Tuning an antibody against a Methylobacterium DUF6894 protein

The starting design was an antibody Fv set against a largely strand-built face of a DUF6894 domain-containing protein from Methylobacterium. Every structure and binding outcome here was computed, not measured.

Target: MPTRLYRFHCTDGHDLVADLRGKRLPTVALVRMHAERVALKLMRGGGKLDWSAWQVDVYDATGRPVTSKPFTDLLR

Starting design: VH: EVQLAESGGGLVQPGGSLRLSCAASGFTFGNSIIHWVRQVTGNGLEWVSTIADGGFEFYSDSVKGRFTVSRENAKNALFLQINGLRAGDTAVYYCARLGRRSGNYSALWGRGTLVTVSS VL: DIQMTQSPSSLSASLGDRVTITCRASQTIGKNLNWYQQKPGKAPKLLIYGASILAIGVPSRFSGSGSGTDFTLTISSLQPEDFATYYCQQTFFSLYITFGQGTRLEIK

Structure prediction before any mutation:
Amino acid sequence: MPTRLYRFHCTDGHDLVADLRGKRLPTVALVRMHAERVALKLMRGGGKLDWSAWQVDVYDATGRPVTSKPFTDLLR
Amino acid sequence: EVQLAESGGGLVQPGGSLRLSCAASGFTFGNSIIHWVRQVTGNGLEWVSTIADGGFEFYSDSVKGRFTVSRENAKNALFLQINGLRAGDTAVYYCARLGRRSGNYSALWGRGTLVTVSS
Amino acid sequence: DIQMTQSPSSLSASLGDRVTITCRASQTIGKNLNWYQQKPGKAPKLLIYGASILAIGVPSRFSGSGSGTDFTLTISSLQPEDFATYYCQQTFFSLYITFGQGTRLEIK
């Protein structure tokens, strides 16, 4: 299947951890899985920070929104 | 004591251009996410564009290709270049910093700057 | 893209009335919804965030409820200073913003 470029930006609305490289993925299911991995990696690196307002916002190559995942959905 | 202030609005002929500015007081923009939102008199709020870290810019379909958002950190200012202006672009233009931090939502808006495109 | 539809577009009410305004999202957005109040000539003022959390300094007669696609702003006893236009805003995407078309509240 053809892959498409997606960008996985993490944000709380004030700050952005930008996805400068992006990731090419063939399906929306894999996009959702990668969004979870991105969020978990950031929370692991940030330690005890309050992540309750953070989310992964996923955009396609044209800048259109694809999906969003609150970090709180991934805790526990 | 944090504030945003827009400037650069005015009267312009169709097809003309203006450069709007957003200046911050009491904080440094840095790579903060800042939105431009406009409002036609008597109508609702319409998102225009967003500038974010990493050089990422987002635009509504109504302005894509005509408007360009930029950041000059040395001036602690953001800019919205508005080209190819039409009657439908007549509006008050706001810059806004919107988002949650540490459990509270922060919604900081400027007072707006008026752009009038003569008919 | 997420569309936000408010209802009604306008209403008239008397002082002391209970007023409700609704907002519907074109897709589920959880509790990622804000309410704003805007008076003529002024910038929008945040009332409610997270669908139901009162912003600092907002009178307790304002309340919000809902999740998913359907949301309600309620004013329990209308005061003269509540004459304004009210907007909902999705916060499901932080970098791509959508507002409802607004609800104009007029006092009879």

Numbering runs sequentially along each chain. H: and L: mark the antibody's heavy and light chains, and unprefixed residues belong to the target. CDR-H1 and CDR-H3 gathered around His14, CDR-H2 covered the patch around His9 and Leu16, and CDR-L3 lay along Gln55 to Tyr59 and Pro65 to Ser68.

The first round tried H:S32K + H:G99E + H:R100Y + L:F92L, and the binder was predicted to bind more loosely. The variant could not be placed reliably, leaving the cause open. The original CDR-H3 residues had made backbone hydrogen bonds to His14 and Asp12, and L:Phe92 in CDR-L3 to Gln55 and Ser68.

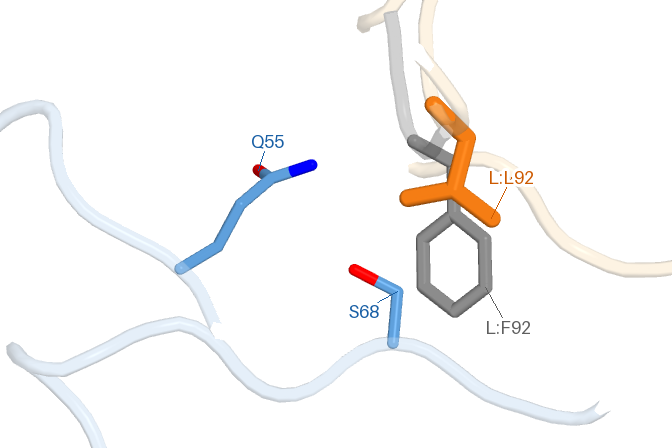
L:F92L near Gln55 and Ser68, with the old side chain gray, the new one orange and target residues blue. Here and below, any dashes link polar atoms that lie close in one sampled model; the description keeps to bonds found in a majority of the models.

After H:G99D + L:Y96V, predicted binding was far tighter. H:Gly99 had offered His14 only a backbone bond, whereas aspartate both hydrogen-bonded to the ring and rested against it. In CDR-L3, the smaller L:Val96 kept Pro65 and added Tyr59, while H:Arg101 gained a salt bridge to Asp15. Either swap could explain the gain, and both were carried forward.

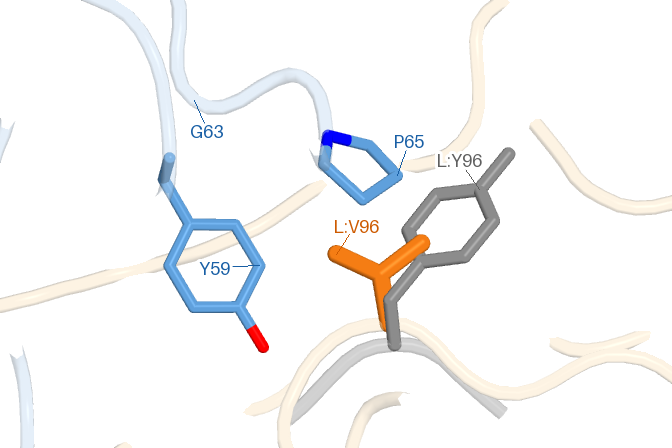
L:Y96V with Tyr59, Gly63 and Pro65.

H:F58V + H:S102V greatly weakened modelled binding. In CDR-H2, H:Phe58 had lain against Tyr59 and Gly63, but valine only grazed Gly63, and nearby H:Phe56 lost several partners. H:102 was marginal before and after, so the lost aromatic ring seems the likelier cause.

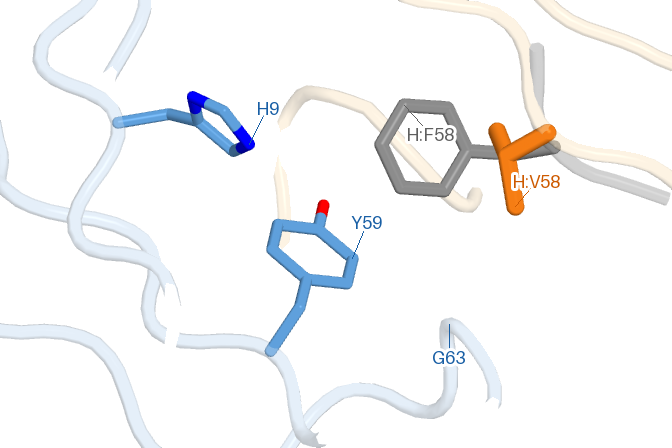
H:F58V with His9, Tyr59 and Gly63.

With H:F56A + H:L98Y + L:S94V + L:L95Y in place, the binder was expected to bind far more loosely. No trustworthy complex emerged. Alanine removed a ring that had touched Arg7, His9, Ala18 and Leu20, while tyrosine added bulk where L:Leu95 had fitted against His9 and Tyr59. No single swap could be blamed.

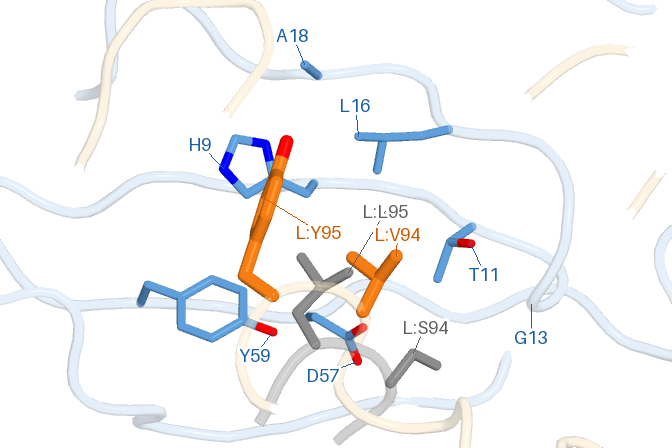
L:L95Y + L:S94V with His9, Thr11, Asp57 and Tyr59.

After L:F93V + L:L95Y, the binder was predicted to bind much more loosely, again without a dependable placement. L:Phe93 had spread across Tyr59 and Pro65 through Ser68, a surface valine is probably too small to cover. The accompanying tyrosine may also have crowded CDR-L3.

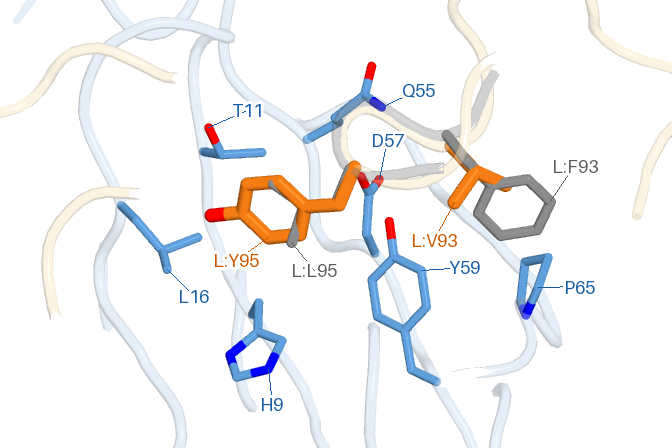
L:F93V + L:L95Y laid onto the earlier design's pose, near His9, Tyr59 and Pro65.

H:I33N + H:F56Q + H:R101H + L:F92S sharply weakened predicted binding, and the geometry was uncertain. Three greasy side chains became polar, including H:Ile33 of CDR-H1, which had rested on Gly13 and His14. Histidine was also a poor prospect for preserving H:Arg101's salt bridges to Asp12 and Asp15.

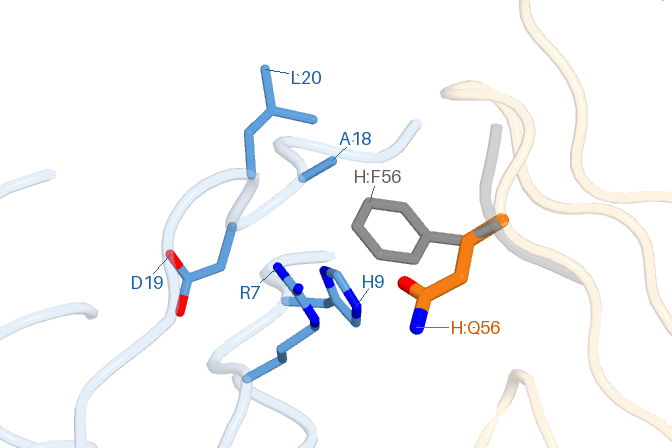
H:F56Q laid onto the earlier design's pose, near Arg7, His9, Ala18 and Leu20.

Once H:I33R + H:S102F + L:L95A went in, computed binding was far looser, with no settled arrangement. A long, charged side chain replaced the isoleucine beside Gly13 and His14, and alanine probably left a gap against His9 and Tyr59.

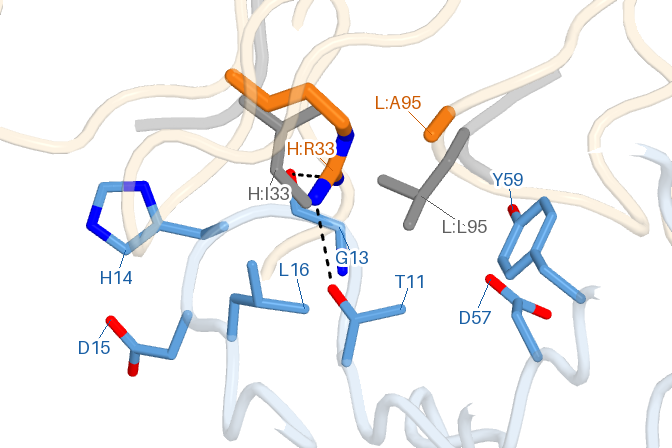
H:I33R + L:L95A with Gly13, His14 and Tyr59.

After H:N31D + H:F56M, the binder was expected to bind more loosely. H:31 in CDR-H1 only brushed His14 either way. H:Met56 kept His9 and Ala18 and added Leu16, but gave up Arg7 and Leu20. H:Phe58 also slipped off Gly63 and L:Phe93 off Tyr59, so the cost may have spread beyond the swapped sites.

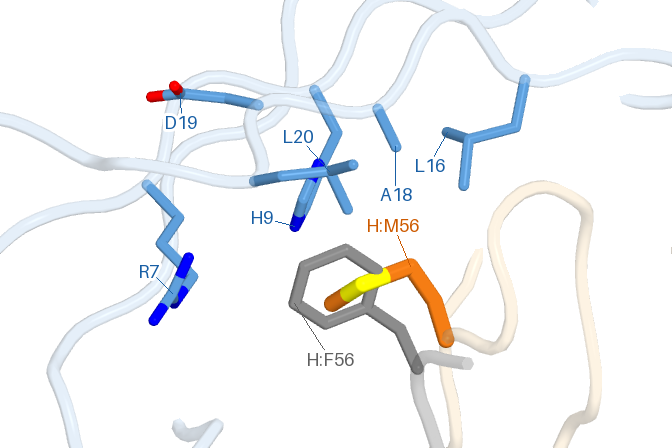
H:F56M with Arg7, His9, Leu16, Ala18 and Leu20.

H:L98G + H:D99V + L:L95D weakened predicted binding severely and yielded no credible complex. Valine cannot make H:Asp99's side-chain bond to His14, and aspartate put a charge where leucine had met His9 and Tyr59. Glycine may also have loosened CDR-H3.

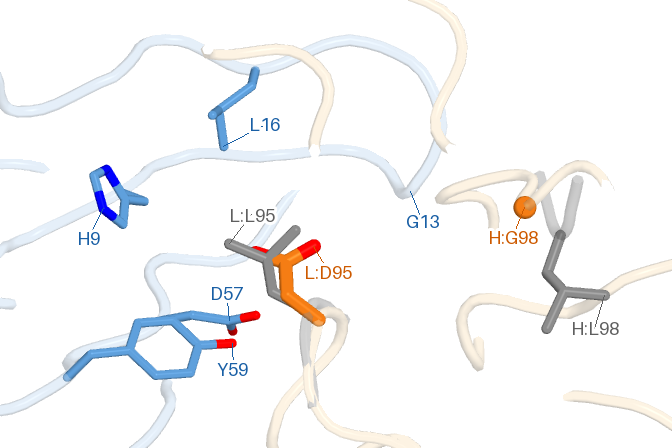
L:L95D + H:L98G laid onto the earlier design's pose, near His9, Gly13 and Tyr59.

With H:I33A + L:V96D, the binder was modelled as binding far more loosely, its position unresolved. Alanine trimmed the side chain beside Gly13 and His14. Aspartate replaced the valine against Tyr59 and Pro65, where burying a charge would probably be costly.

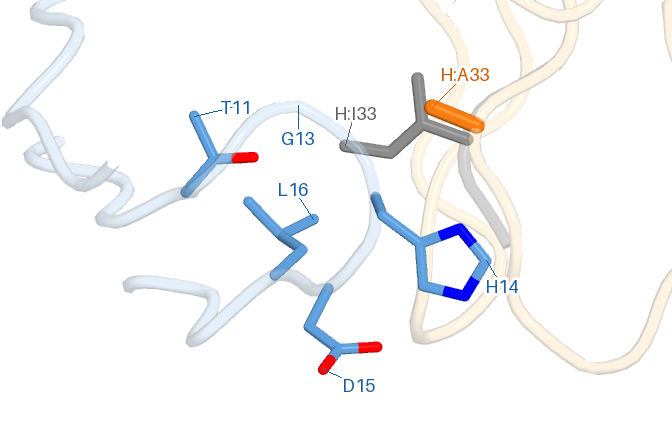
H:I33A with Gly13, His14 and Leu16.

After H:R100K + L:F92I, expected binding was looser. H:Lys100 kept the hydrogen bonds to Asp12's backbone and Gln55, but lost arginine's bond to Ala53's backbone and its close fit against Asp12. L:Ile92 kept its backbone bonds but no longer leaned on Thr67 and Ser68. Even conservative swaps shed contacts.

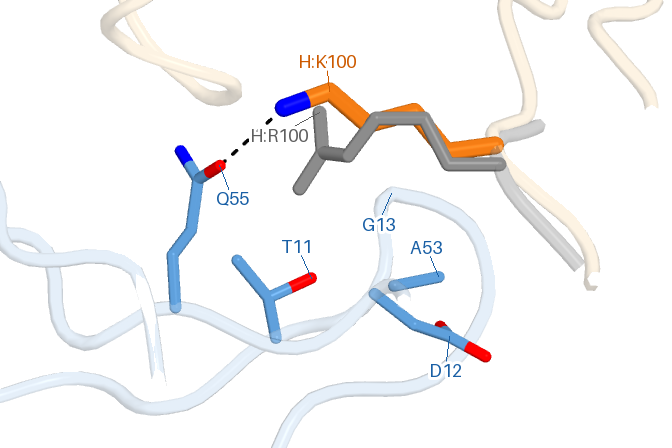
H:R100K with Asp12, Ala53 and Gln55.

H:F56S + H:R100A + L:F93M greatly weakened computed binding, and the Fv found no reliable seat. The swaps removed the ring beside His9, the arginine reaching Gln55, and the ring spanning Pro65 to Ser68. Methionine is hydrophobic but lacks that flat face.

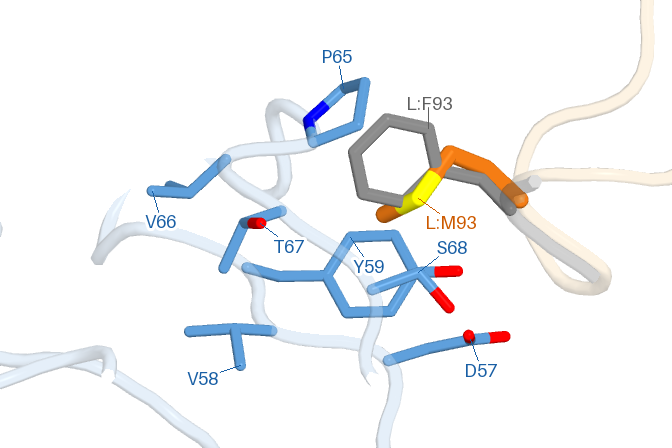
L:F93M with Tyr59, Pro65, Val66, Thr67 and Ser68.

Once H:F56Y + H:R100T + L:F92W + L:V96E were introduced, the binder was predicted to bind far more loosely. With no convincing complex, the causes are guesses: two rings grew, threonine probably could not reach Gln55, and glutamate brought charge to Tyr59 and Pro65.

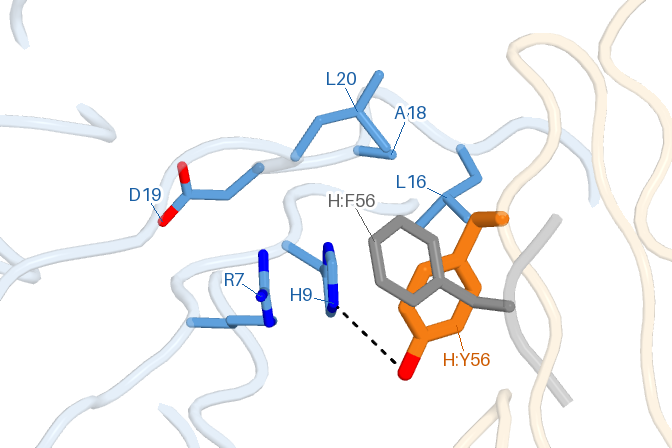
H:F56Y with Arg7, His9, Ala18 and Leu20.

After H:S32D + H:D53S + H:F56V, the binder was predicted to bind tighter. In CDR-H1, H:Asp32 added a hydrogen bond to His14, which serine had merely touched. In CDR-H2, H:Ser53 bonded to Leu16's backbone, where aspartate had only rested against that residue. H:Val56 traded Arg7, Ala18 and Leu20 for Leu16 while keeping His9, so the ring was dispensable in this combination. The new polar bonds may have compensated, and this became the best design so far.

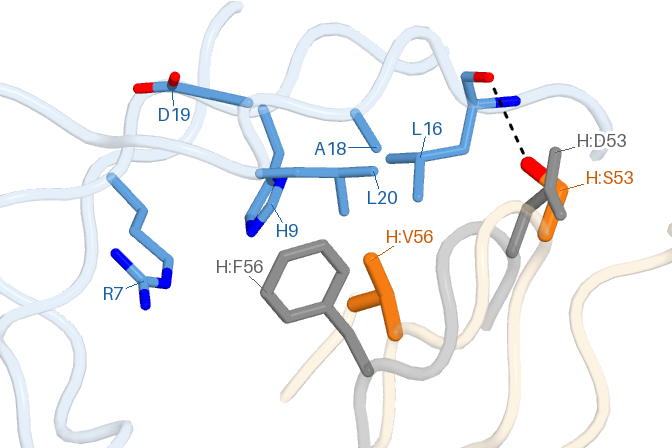
H:F56V + H:D53S with His9, Leu16, Ala18 and Leu20.

H:G54K + L:G30R + L:K31S + L:S94V strengthened predicted binding. Long side chains replaced glycines at the rim: H:Lys54 in CDR-H2 reached Leu20, and L:Arg30 in CDR-L1 reached Pro70. L:31 stayed out of steady contact. L:Val94 exchanged serine's bond to Gln55 for a snug fit against Thr11 and Gly13, keeping the backbone bond to Asp57. Although H:Ser53 lost its bond, all four were kept. L:S94V had appeared in a losing set earlier, a reminder that a combination says little about each member.

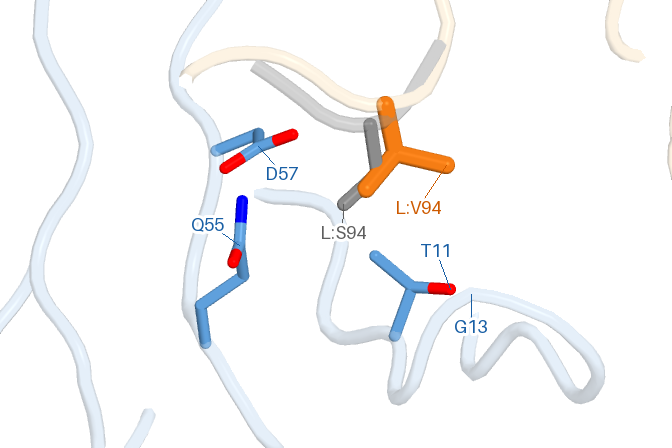
L:S94V with Thr11, Gly13, Gln55 and Asp57.

With H:G30K + L:T91D + L:F92Q adopted, the binder was expected to bind more tightly, and these swaps were kept too. H:Lys30 made no lasting contact, L:Asp91 only skimmed Gln55 as threonine had, and L:Gln92 preserved phenylalanine's contacts with Gln55 and Ser68. Elsewhere, L:Leu95 gained Leu16 and H:Arg100 lost its bond to Ala53. The contacts do not clearly explain the improvement.

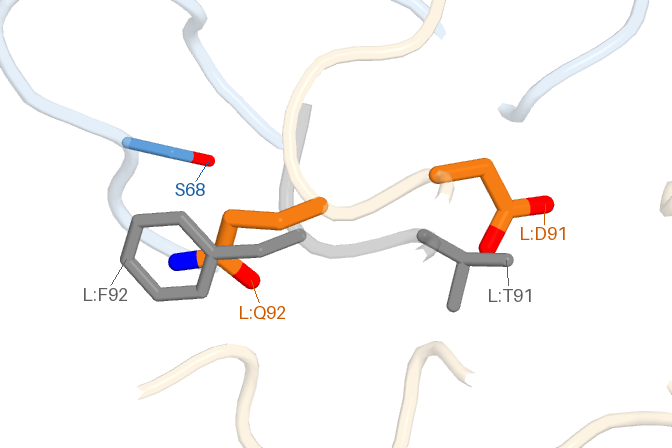
L:F92Q + L:T91D with Ser68.

After H:I33P + H:F58I, the binder was predicted to bind more loosely. H:Ile58 still met Tyr59 and Gly63, and H:33 was only lightly engaged before and after, but L:Leu95 lost Leu16. Proline's constrained backbone or the missing ring may have shifted the fit.

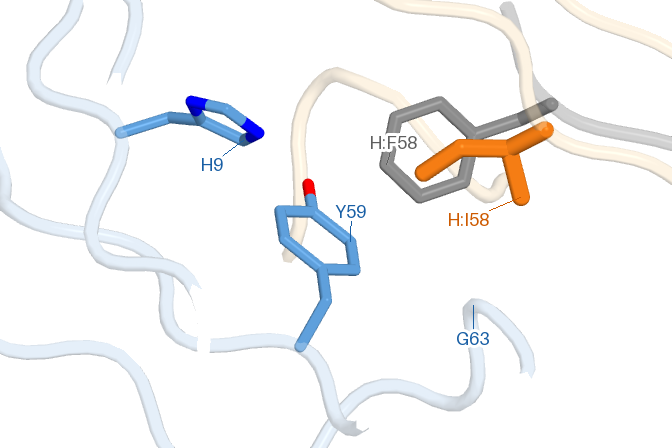
H:F58I with His9, Tyr59 and Gly63.

H:A52P + H:R101F + L:D91E weakened modelled binding. H:Phe101 still lay against His14 but could not supply arginine's hydrogen bond. H:Pro52 pressed closer to Leu16, yet H:Lys54 and H:Val56 lost their grip on Ala18, Leu20 and Leu16, suggesting a displaced CDR-H2. L:Glu91 remained peripheral.

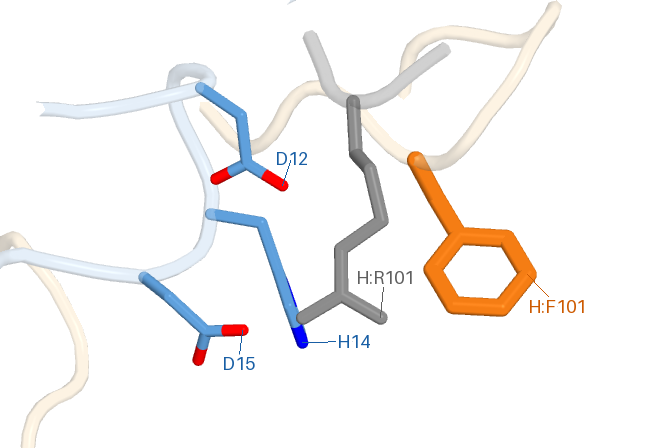
H:R101F with Asp12, His14 and Asp15.

The overall best was the design completed by H:G30K + L:T91D + L:F92Q, which combined all four accepted sets of swaps. It was predicted to bind far better than the start, with a confidently modelled interface.

Final design: VH: EVQLAESGGGLVQPGGSLRLSCAASGFTFKNDIIHWVRQVTGNGLEWVSTIASKGVEFYSDSVKGRFTVSRENAKNALFLQINGLRAGDTAVYYCARLDRRSGNYSALWGRGTLVTVSS VL: DIQMTQSPSSLSASLGDRVTITCRASQTIRSNLNWYQQKPGKAPKLLIYGASILAIGVPSRFSGSGSGTDFTLTISSLQPEDFATYYCQQDQFVLVITFGQGTRLEIK

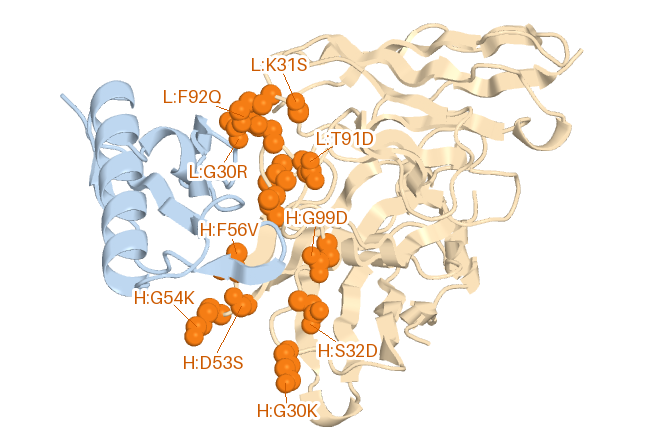
The final complex, with the target pale blue, the binder pale orange and side chains that differ from the start as orange spheres.

Because swaps always came in groups, the preferences for individual positions are inferences. The predictions favor a hydrophobic CDR-L3 around Tyr59: a flat ring at L:93 extending over Pro65 to Ser68, leucine at L:95, and compact valines at L:94 and L:96. Its backbone should stay bonded to Gln55, Asp57, Tyr59 and Ser68, and L:92 can be polar glutamine. His14 appears to want hydrogen-bonding partners, supplied by H:Asp99 and H:Arg101, with H:Arg100 reaching Gln55.

The predictions also favor keeping H:Phe58 against Tyr59 and Gly63, with framework H:Asp61 paired to Arg64. Valine can serve at H:56 beside Leu16, while long side chains at H:54 and L:30 extend the rim to Leu20 and Pro70. They argue against acidic residues at L:95 or L:96, prolines at H:33 or H:52, and replacing H:Ile33, H:Phe58, L:Phe93, L:Leu95 or either CDR-H3 arginine, since every combination that did so fared worse.